The target is a bacterial DUF433 domain-containing protein.

Target sequence: MTLSTTIYPYITANKTILGGVPIIEGTRISVRAIAGYYQMGMSVDEILAILSHLRPSQVLSALAYYFDHQQKIDQDLANASDAEFWKSQVLIYP

Starting antibody Fv, with VH and VL each numbered sequentially: VH: QVQLVQSGAEVKKPGASVKVSCKASGYNFLLYSMHWVRQAPGQGLEWMGETLLLDGATTYNEKFKGKATMTRDTSTSTAYMELSSLRSEDTAVYYCTIAIELKPLTTYWGQGTLVTVSS VL: DIVMTQTPLSLSVTPGQPASISCRSSQSLDQGYNYTSLEWYLQKPGQSPKLLIYKVSNRASGVPDRFSGSGSGTGFTLKISRVEAEDVGVYYCFQDGHPSATFGGGTKLEIK

Modelled complex:
């Protein structure tokens, strides 16, 4: 039996959108954004409340992608954010 | 209560640049995208782009790529939109806006910033 | 970019009468898994725009039930069952889709 090679349904990349970062297909919402909300301590339901045009399966697929690429995505978040952002979100600098 | 307060009107000469600010209050600044919309005198609304305030990721309308730069400062809850190499056709009112799902959805708009480009 | 074409460009309506504004997109706004992000805005004279309708047919906060939206694919309609004097202004449709968002050209509503 051959399993499907499609691992992250709804996740794609388009170089004309945010420079080709992983996004939720048909949107401008990146996996990085979903990961950032998750790191703030938000649940899937809370993320859906602020991104109410999305479905739960899209958010869950983005989180699956994030967990399999954590180092890369965490670095992308750090590079995109200043030191004050990281202090406020992860309480690294009390 | 949610407010977006924009910087005041600007008068510029062709070739100059301008930076419009949009200070947000009354909600968690990081949770939403900030959109920028322009309206030339007597004309309709034109979407310029959006910035996700969490990480600064910005999507531009192709028309404004290289012309507009959208940024934010999370420490002051302020979004910025800068226009470079101004021309007379850049004369317009510039709005910042967000959408917040409060069941039902509500949008909040800045008061608009008039940028006038004249020699 | 998706071009949004509104008709009519203007209309003049007697108070109490219905009004209908059409918006057509250059390609389908149906995006499979995503809700259709079609909105209607009203800009009253001298004011910032205000949201009337989102996701094709949902009324935004504080919007009277005389406003209704409908449509799918490439064709969308805003209806006002009984026009009131406070409804004067310019109406815009807006799509917030991938890769970029666009406004329609606007429809001016006046009272006779």
């Amino acid at each position: 039996m051959t399993l499907s090679t499609t691992i992250y349904p709804y996740i794609t990349a388009n170089k004309t959108i945010l420079g080709g970062v992983p996004i939720i297909e048909g949107t401008r919402i990146s996996v990085r954004a979903i990961a950032g909300y998750y790191q703030m301590g938000m649940s899937v339901d809370e993320i859906l409340a602020i991104l109410s045009h999305l479905r739960p399966s899209q958010v869950l697929s983005a989180l699956a992608y994030y967990f399999d690429h954590q180092q890369k995505i965490d670095q992308d978040l750090a590079n995109a954010s200043d030191a004050e952002f990281w202090k406020s979100q992860v309480l690294i600098y009390p | 209560q949610v407010q977006l307060v924009q910087s005041g009107a600007e008068v510029k000469k062709p070739g100059a640049s301008v930076k419009v600010s949009c200070k947000a209050s009354g909600y968690n600044f990081l949770l939403y995208s900030m959109h920028w919309v322009r309206q030339a005198p007597g004309q309709g609304l034109e979407w310029m782009g959006e910035t996700l305030l969490l990480d600064g990721a910005t999507t531009y309308n192709e028309k404004f790529k290289g012309k507009a730069t959208m940024t934010r400062d999370t420490s002051t809850s302020t979004a910025y939109m800068e226009l470079s190499s101004l021309r007379s056709e850049d004369t317009a009112v510039y709005y910042c806006t967000i959408a917040i799902e409060l069941k039902p959805l509500t949008t909040y708009w800045g008061q608009g910033t008039l940028v006038t480009v004249s020699s | 970019d998706i071009v949004m074409t509104q008709t009519p460009l203007s209309l003049s309506v007697t108070p109490g009468q219905p009004a209908s504004i059409s918006c057509r997109s250059s390609q389908s706004l149906d995006q499979g898994y995503n809700y259709t992000s079609l909105e209607w805005y009203l800009q009253k004279p001298g004011q910032s725009p205000k949201l009337l309708i989102y996701k094709v047919s949902n009324r935004a906060s504080g919007v009277p039930d005389r406003f209704s939206g409908s449509g799918s694919g490439t064709g969308f309609t805003l209806k006002i069952s009984r026009v009131e004097a406070e409804d004067v202004g310019v109406y815009y449709c807006f799509q917030d889709g991938h890769p970029s968002a666009t406004f329609g050209g606007g429809t001016k509503l006046e009272i006779k």

All structures and binding outcomes described here are computational predictions rather than measurements.

## Mutant 1: VH 52 and 55

The first mutant has tryptophan in place of VH Leu52 and methionine in place of VH Asp55, both in CDR-H2. The leucine rests against target Ala33, and the aspartate forms a salt bridge with target Arg32. If tested, the pair should come out far behind the starting design, which remains the incumbent. The model finds no reliable binding mode, so added bulk and lost charge are both only possible causes.

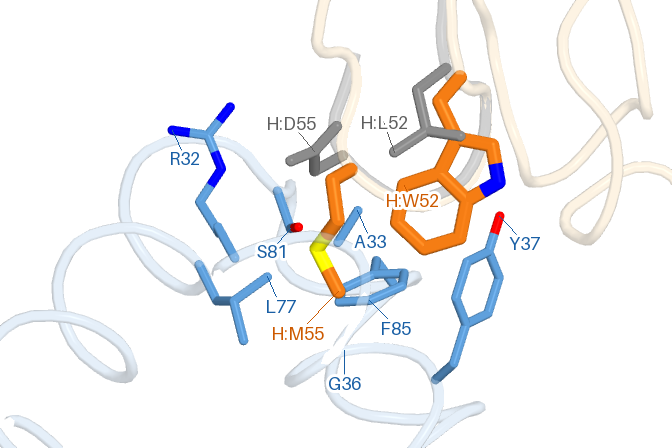
VH Trp52 and Met55, overlaid on the earlier pose near target Arg32, Ala33 and Tyr37, with old side chains gray, new ones orange and target residues blue. These views use one predicted model apiece and draw its polar contacts as dashes; the description keeps to bonds found in a majority of the models.

## Mutant 2: VH 55 and VL 35

Glycine in place of VH Asp55 accompanies arginine in place of VL Tyr35, a CDR-L1 residue lying against target His53. Carrying these swaps, the binder is predicted to be severely impaired relative to the incumbent. Again no dependable complex emerges. Loss of the salt bridge to target Arg32 is a shared suspect, although the new arginine may also contribute.

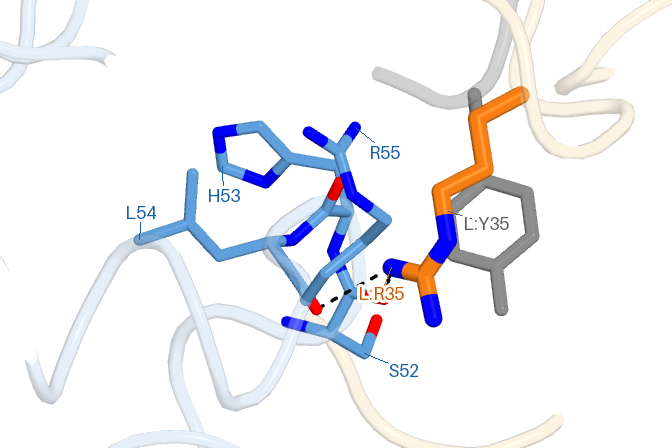
Arginine in place of VL Tyr35, near target Ser52, His53 and Arg55.

## Mutant 3: VH 52

Glycine in place of VH Leu52 removes the side chain that meets target Ala33. Predicted affinity following this swap turns out lower. Glycine makes no lasting contact with the target, suggesting that the position needs a side chain to fill the space beside this helix.

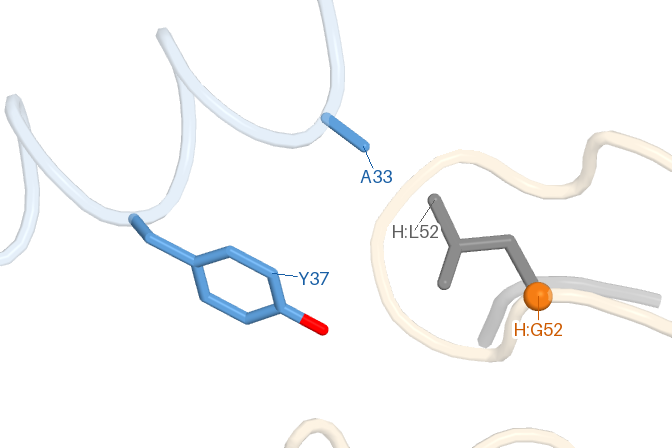
Glycine in place of VH Leu52, near target Ala33 and Tyr37.

## Mutant 4: VH 52

The same contact with target Ala33 is at stake with tyrosine in place of VH Leu52. In the model, this swap would seem to leave affinity higher, and the mutant becomes the incumbent. The tyrosine packs against target Ile29, while neighbouring VH Leu54 loses touch with target Ala33. The ring probably helps by reaching a hydrophobic loop residue that leucine does not.

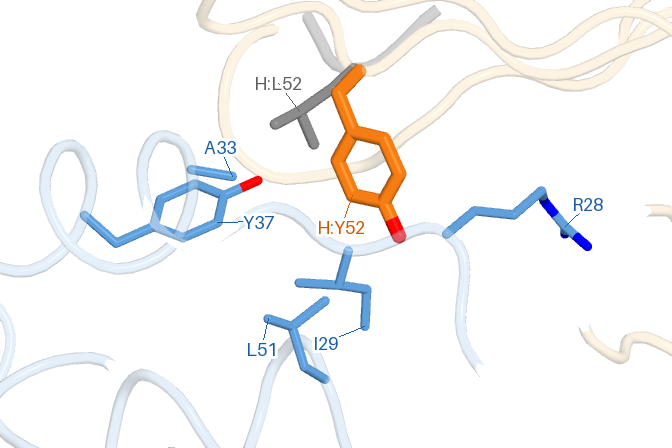
Tyrosine in place of VH Leu52, among target Arg28, Ile29, Ala33 and Tyr37.

## Mutant 5: VH 52 and VL 96

Phenylalanine in place of VH Tyr52, which contacts target Ile29, is combined with tyrosine in place of VL Asp96, a CDR-L3 salt-bridge partner of target Arg28. If tested, this mutant should fall far behind the incumbent. The phenylalanine retains target Ile29 and adds Ala33 and Tyr37, whereas VL Tyr96 offers Arg28 only a backbone hydrogen bond. VL His98 also loses target Ile17 and Thr27. The broken salt bridge is the likelier cause, though the missing hydroxyl cannot be excluded.

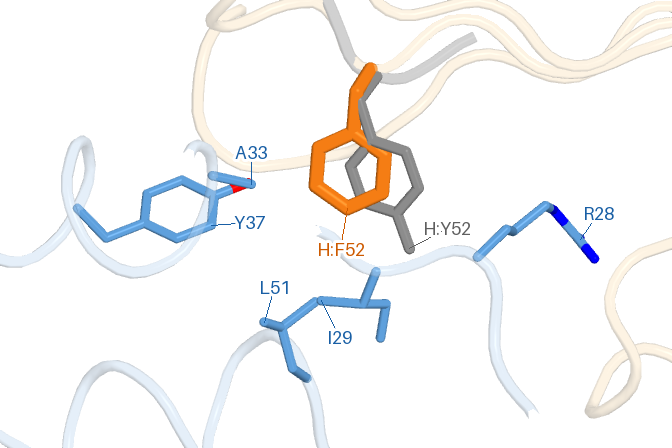
Phenylalanine in place of VH Tyr52, beside target Ile29, Ala33 and Tyr37.

## Mutant 6: VH 55 and VL 97

Here tyrosine in place of VH Asp55 joins aspartate in place of VL Gly97. The original aspartate pairs with target Arg32, and the glycine hydrogen-bonds through its backbone to target Arg28. So modified, the binder is expected to be greatly impaired against the incumbent. No credible pose is obtained; the lost ion pair and crowding where glycine sat are both plausible explanations.

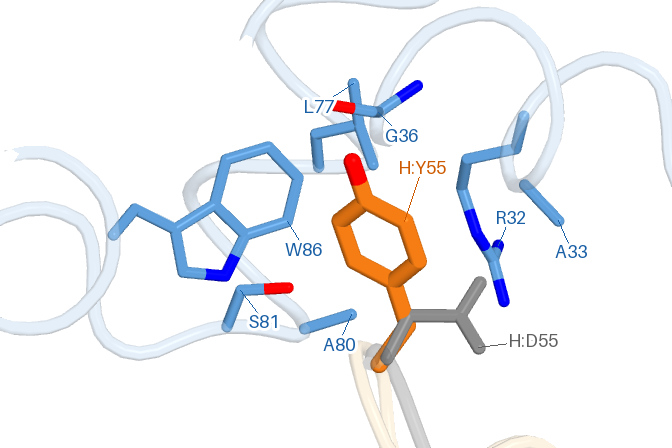
Tyrosine in place of VH Asp55, overlaid on the earlier pose near target Arg32, Ala33 and Leu77.

## Mutant 7: VL 32 and 98

This mutant carries tyrosine in place of both VL Gly32, which only grazes target Arg55, and VL His98, which lies on target Ile17, Gly26 and Thr27. Computed affinity turns out higher, making this the new incumbent. VL Tyr32 meets target Glu25 and Gly26, while VL Tyr98 keeps the histidine's partners and adds target Ile23. In addition, VL Tyr33 settles against target Arg55, and the VL Pro99 backbone hydrogen-bonds to target Arg28. Broader coverage of these loops may explain the gain, but neither swap can be credited alone.

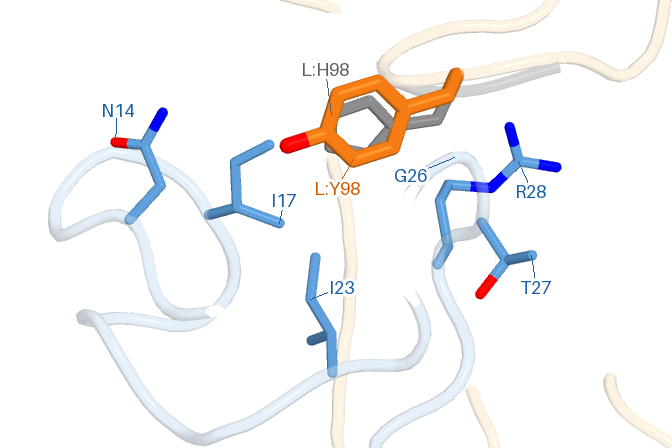
Tyrosine in place of VL His98, beside target Ile17, Ile23, Gly26 and Thr27.

## Mutant 8: VH 54 and 59

Isoleucine in place of VH Leu54 is paired with tryptophan in place of VH Thr59. The leucine contacts target Gly36, Tyr37 and Met40, and the threonine target Arg28. Together the swaps would seem to raise predicted affinity, and both pass into the incumbent.

The isoleucine sits on target Ala33, Gly36 and Tyr37. The tryptophan spreads across target Ile17, Leu18, Ile23 and Arg28, and hydrogen-bonds to the Arg28 backbone. VH Tyr52 now also reaches target Arg28, and VH Asp55 gains a hydrogen bond to target Ser30, although VL Tyr32 loses its packing. An indole suits such a hydrophobic patch, but the two contributions are not separated here.

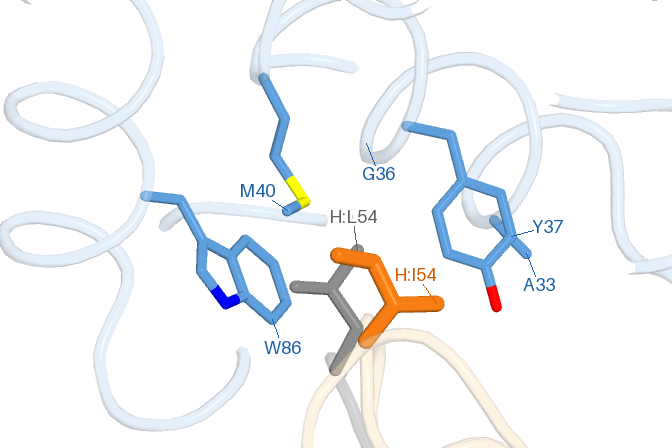
Isoleucine in place of VH Leu54, near target Ala33, Gly36, Tyr37 and Met40.

## Mutant 9: VH 54 and 59

Valine in place of VH Ile54 and asparagine in place of VH Trp59 shrink the side chains on the target's Ala33 helix and Ile17 patch, respectively. If tested, the combination should come out well behind the incumbent. Valine keeps the isoleucine's partners. Asparagine holds target Arg28, including the backbone hydrogen bond, but misses Ile17, Leu18 and Ile23, which points to lost hydrophobic cover as the main cost.

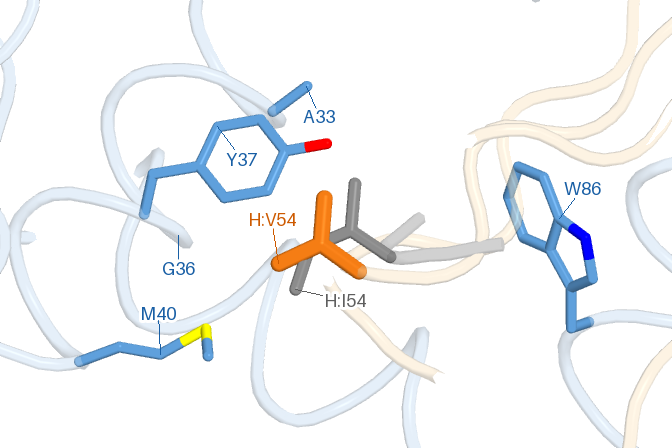
Valine in place of VH Ile54, beside target Ala33, Gly36 and Tyr37.

## Mutant 10: VH 53 and VL 98

Isoleucine in place of VH Leu53, which has no persistent target contact, comes with valine in place of VL Tyr98, now lying on target Ile23, Gly26 and Thr27. With these swaps, the binder is essentially unchanged in predicted binding, and the incumbent stays. VH Ile53 likewise stays clear of the target, and the valine keeps target Gly26 and Thr27. The ring appears dispensable, perhaps because VH Trp59 also covers target Ile23.

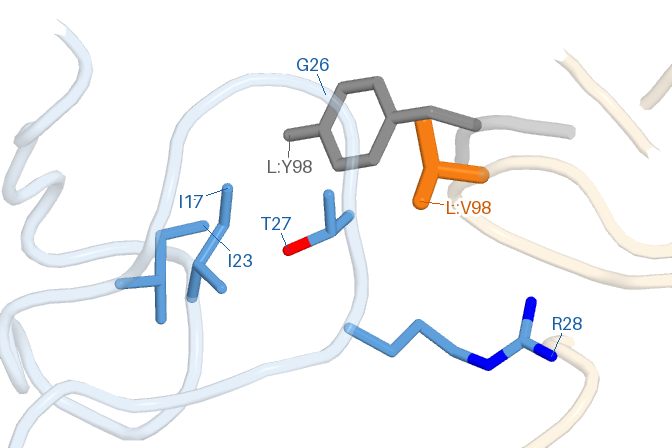
Valine in place of VL Tyr98, near target Ile23, Gly26 and Thr27.

## Mutant 11: VH 55 and VL 96

Valine in place of VH Asp55 and arginine in place of VL Asp96 alter the salt-bridge partners of target Arg32 and Arg28, respectively. Modelled affinity turns out far lower. The valine still touches target Arg32 and Ala33, but without the ion pair or the hydrogen bond to Ser30. VL Arg96 makes only a backbone hydrogen bond to target Arg28 and brings like charges together. Packing apparently cannot replace charge complementarity here.

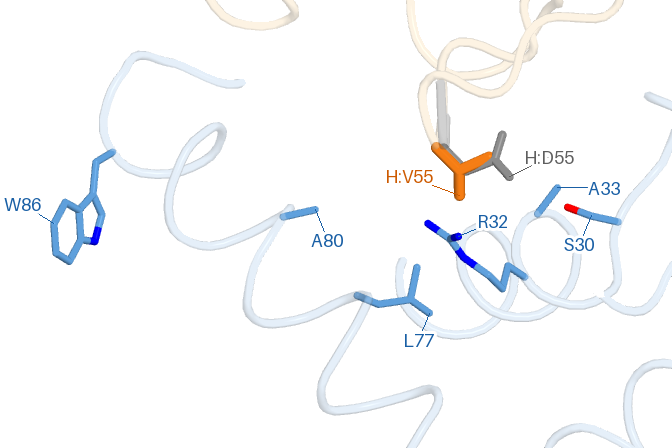
Valine in place of VH Asp55, beside target Ser30, Arg32 and Ala33.

## Mutant 12: VH 58 and VL 98

Asparagine in place of VH Thr58, which brushes target Leu18, accompanies alanine in place of VL Tyr98, the ring on target Ile23, Gly26 and Thr27. These swaps would seem to leave predicted affinity about where it was, and neither is retained. The asparagine remains peripheral, and the alanine touches only target Thr27, again suggesting that VL 98 needs little bulk in this background.

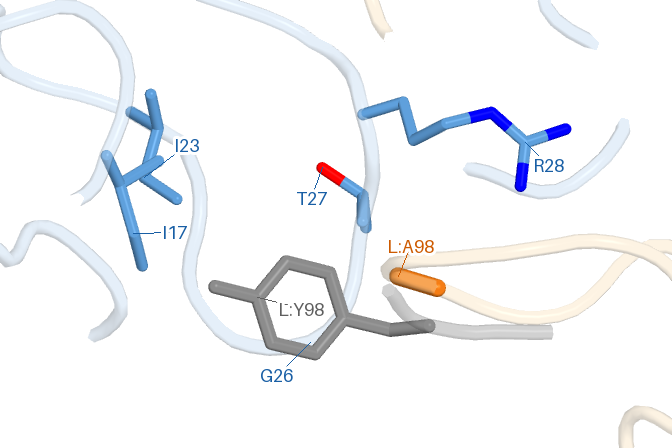
Alanine in place of VL Tyr98, near target Ile23, Gly26 and Thr27.

## Mutant 13: VH 54

Tryptophan in place of VH Ile54 enlarges the residue facing target Ala33, Gly36 and Tyr37. If tested, it should come out far behind the incumbent. The indole contacts target Arg32, Ala33 and Leu77, abandoning Gly36 and Tyr37, while VH Leu31 loses target Met42 and VH Asp55 loses target Ala33. It is probably too large for this seat on the helix and disturbs its neighbours.

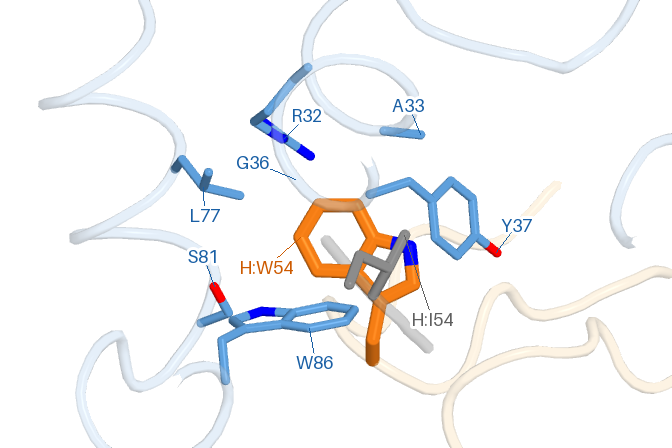
Tryptophan in place of VH Ile54, among target Arg32, Ala33, Tyr37 and Leu77.

## Mutant 14: VH 54 and VL 33

Proline in place of VH Ile54, on the same target helix, is combined with leucine in place of VL Tyr33, which now only skims target Glu25. Carrying both, the binder is predicted to be heavily impaired. The complex cannot be modelled with confidence. Proline might distort CDR-H2 next to VH Asp55, but no contacts are available to support this.

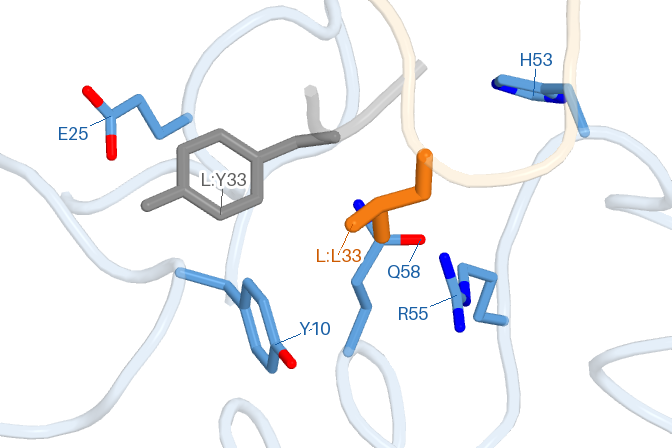
Leucine in place of VL Tyr33, overlaid on the earlier pose near target Tyr10, Glu25 and Arg55.

## Mutant 15: VH 57

Serine in place of VH Ala57 adds a hydroxyl to a residue in marginal contact with target Leu18 and Arg32. Predicted affinity turns out about the same, so the incumbent stands. The serine grazes those residues and target Ser30 without forming a hydrogen bond, consistent with a small change at the rim of the interface.

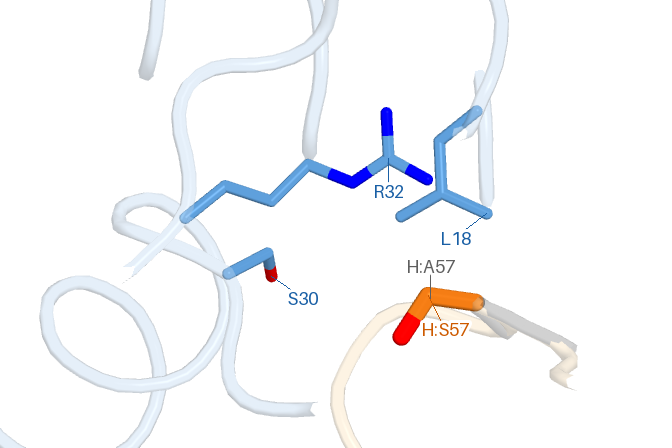
Serine in place of VH Ala57, near target Leu18, Ser30 and Arg32.

## Mutant 16: VH 52 and VL 35

Arginine in place of VH Tyr52, which packs against target Arg28 and Ile29, is paired with glycine in place of VL Tyr35, the partner of target His53. The swaps would seem to leave computed affinity lower. The arginine shifts to target Ala33 and hydrogen-bonds to Tyr37, while the glycine has no stable contact. Either lost ring could be responsible, as could positive charge near the target's arginines.

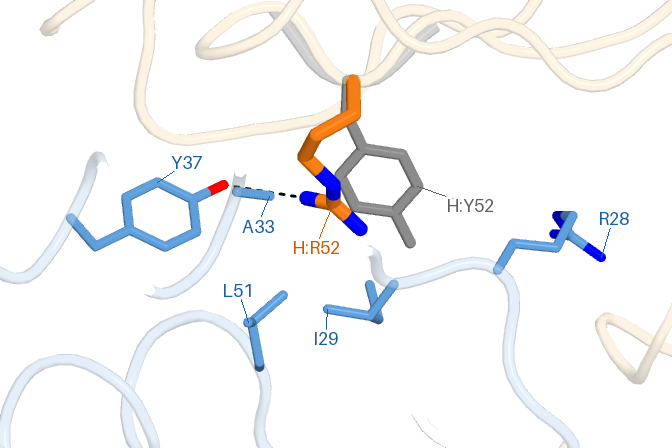
Arginine in place of VH Tyr52, among target Arg28, Ile29, Ala33 and Tyr37.

## Mutant 17: VH 59

Glutamate in place of VH Trp59 puts an acid where the indole covers target Ile17, Leu18, Ile23 and Arg28. If tested, it should come out behind the incumbent. The glutamate touches target Arg28 without a salt bridge and hydrogen-bonds to the Leu18 backbone. The hydrophobic packing is lost, as is the bond from VH Asp55 to target Ser30. Despite the nearby arginine, this site seems to prefer a broad nonpolar surface.

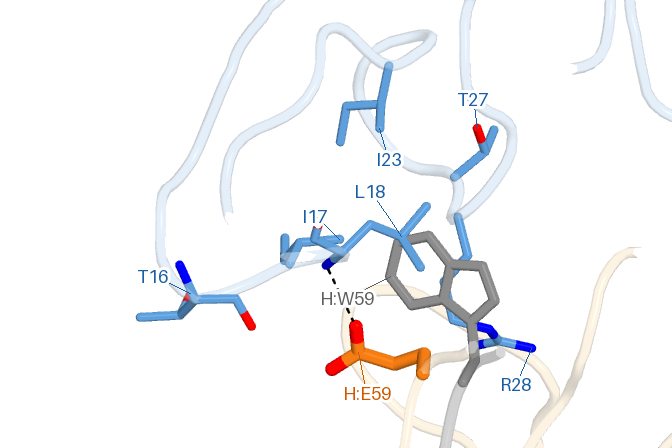
Glutamate in place of VH Trp59, near target Ile17, Leu18, Ile23 and Arg28.

## The resulting design

The best design overall is mutant 8, carrying VH Tyr52, Ile54 and Trp59 with VL Tyr32 and Tyr98. Its interface is modelled with confidence, and it is predicted to bind far better than the starting design.

Final sequence: VH: QVQLVQSGAEVKKPGASVKVSCKASGYNFLLYSMHWVRQAPGQGLEWMGETYLIDGATWYNEKFKGKATMTRDTSTSTAYMELSSLRSEDTAVYYCTIAIELKPLTTYWGQGTLVTVSS VL: DIVMTQTPLSLSVTPGQPASISCRSSQSLDQYYNYTSLEWYLQKPGQSPKLLIYKVSNRASGVPDRFSGSGSGTGFTLKISRVEAEDVGVYYCFQDGYPSATFGGGTKLEIK

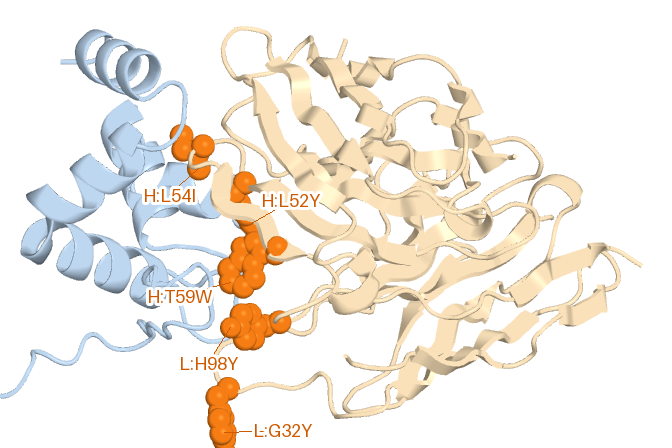
The final complex, with the target pale blue, the binder pale orange and side chains that differ from the start as orange spheres.

The predictions favor acidic partners for the target's arginines: VH Glu50 and VL Asp96 for Arg28, and VH Asp55 for Arg32. Every mutant lacking either aspartate fares far worse in the model, though each also carries a second swap. Around these charges, they favor tryptophan at VH 59 over target Ile17, Leu18 and Ile23, tyrosine at VH 52 against target Arg28 and Ile29, and a medium-sized aliphatic residue at VH 54 on target Ala33, Gly36 and Tyr37.

The modelled interface also rests on VH Leu31 and Tyr32 around target Ile50, VL Tyr35 against target His53, and backbone hydrogen bonds from VL Gly97 and Pro99 to target Arg28. VH 53, 57 and 58 and VL 98 appear tolerant of the swaps tried. The predictions argue against removing the aspartates, emptying VH 52, putting tryptophan at VH 54, or trading the indole at VH 59 for a smaller polar side chain.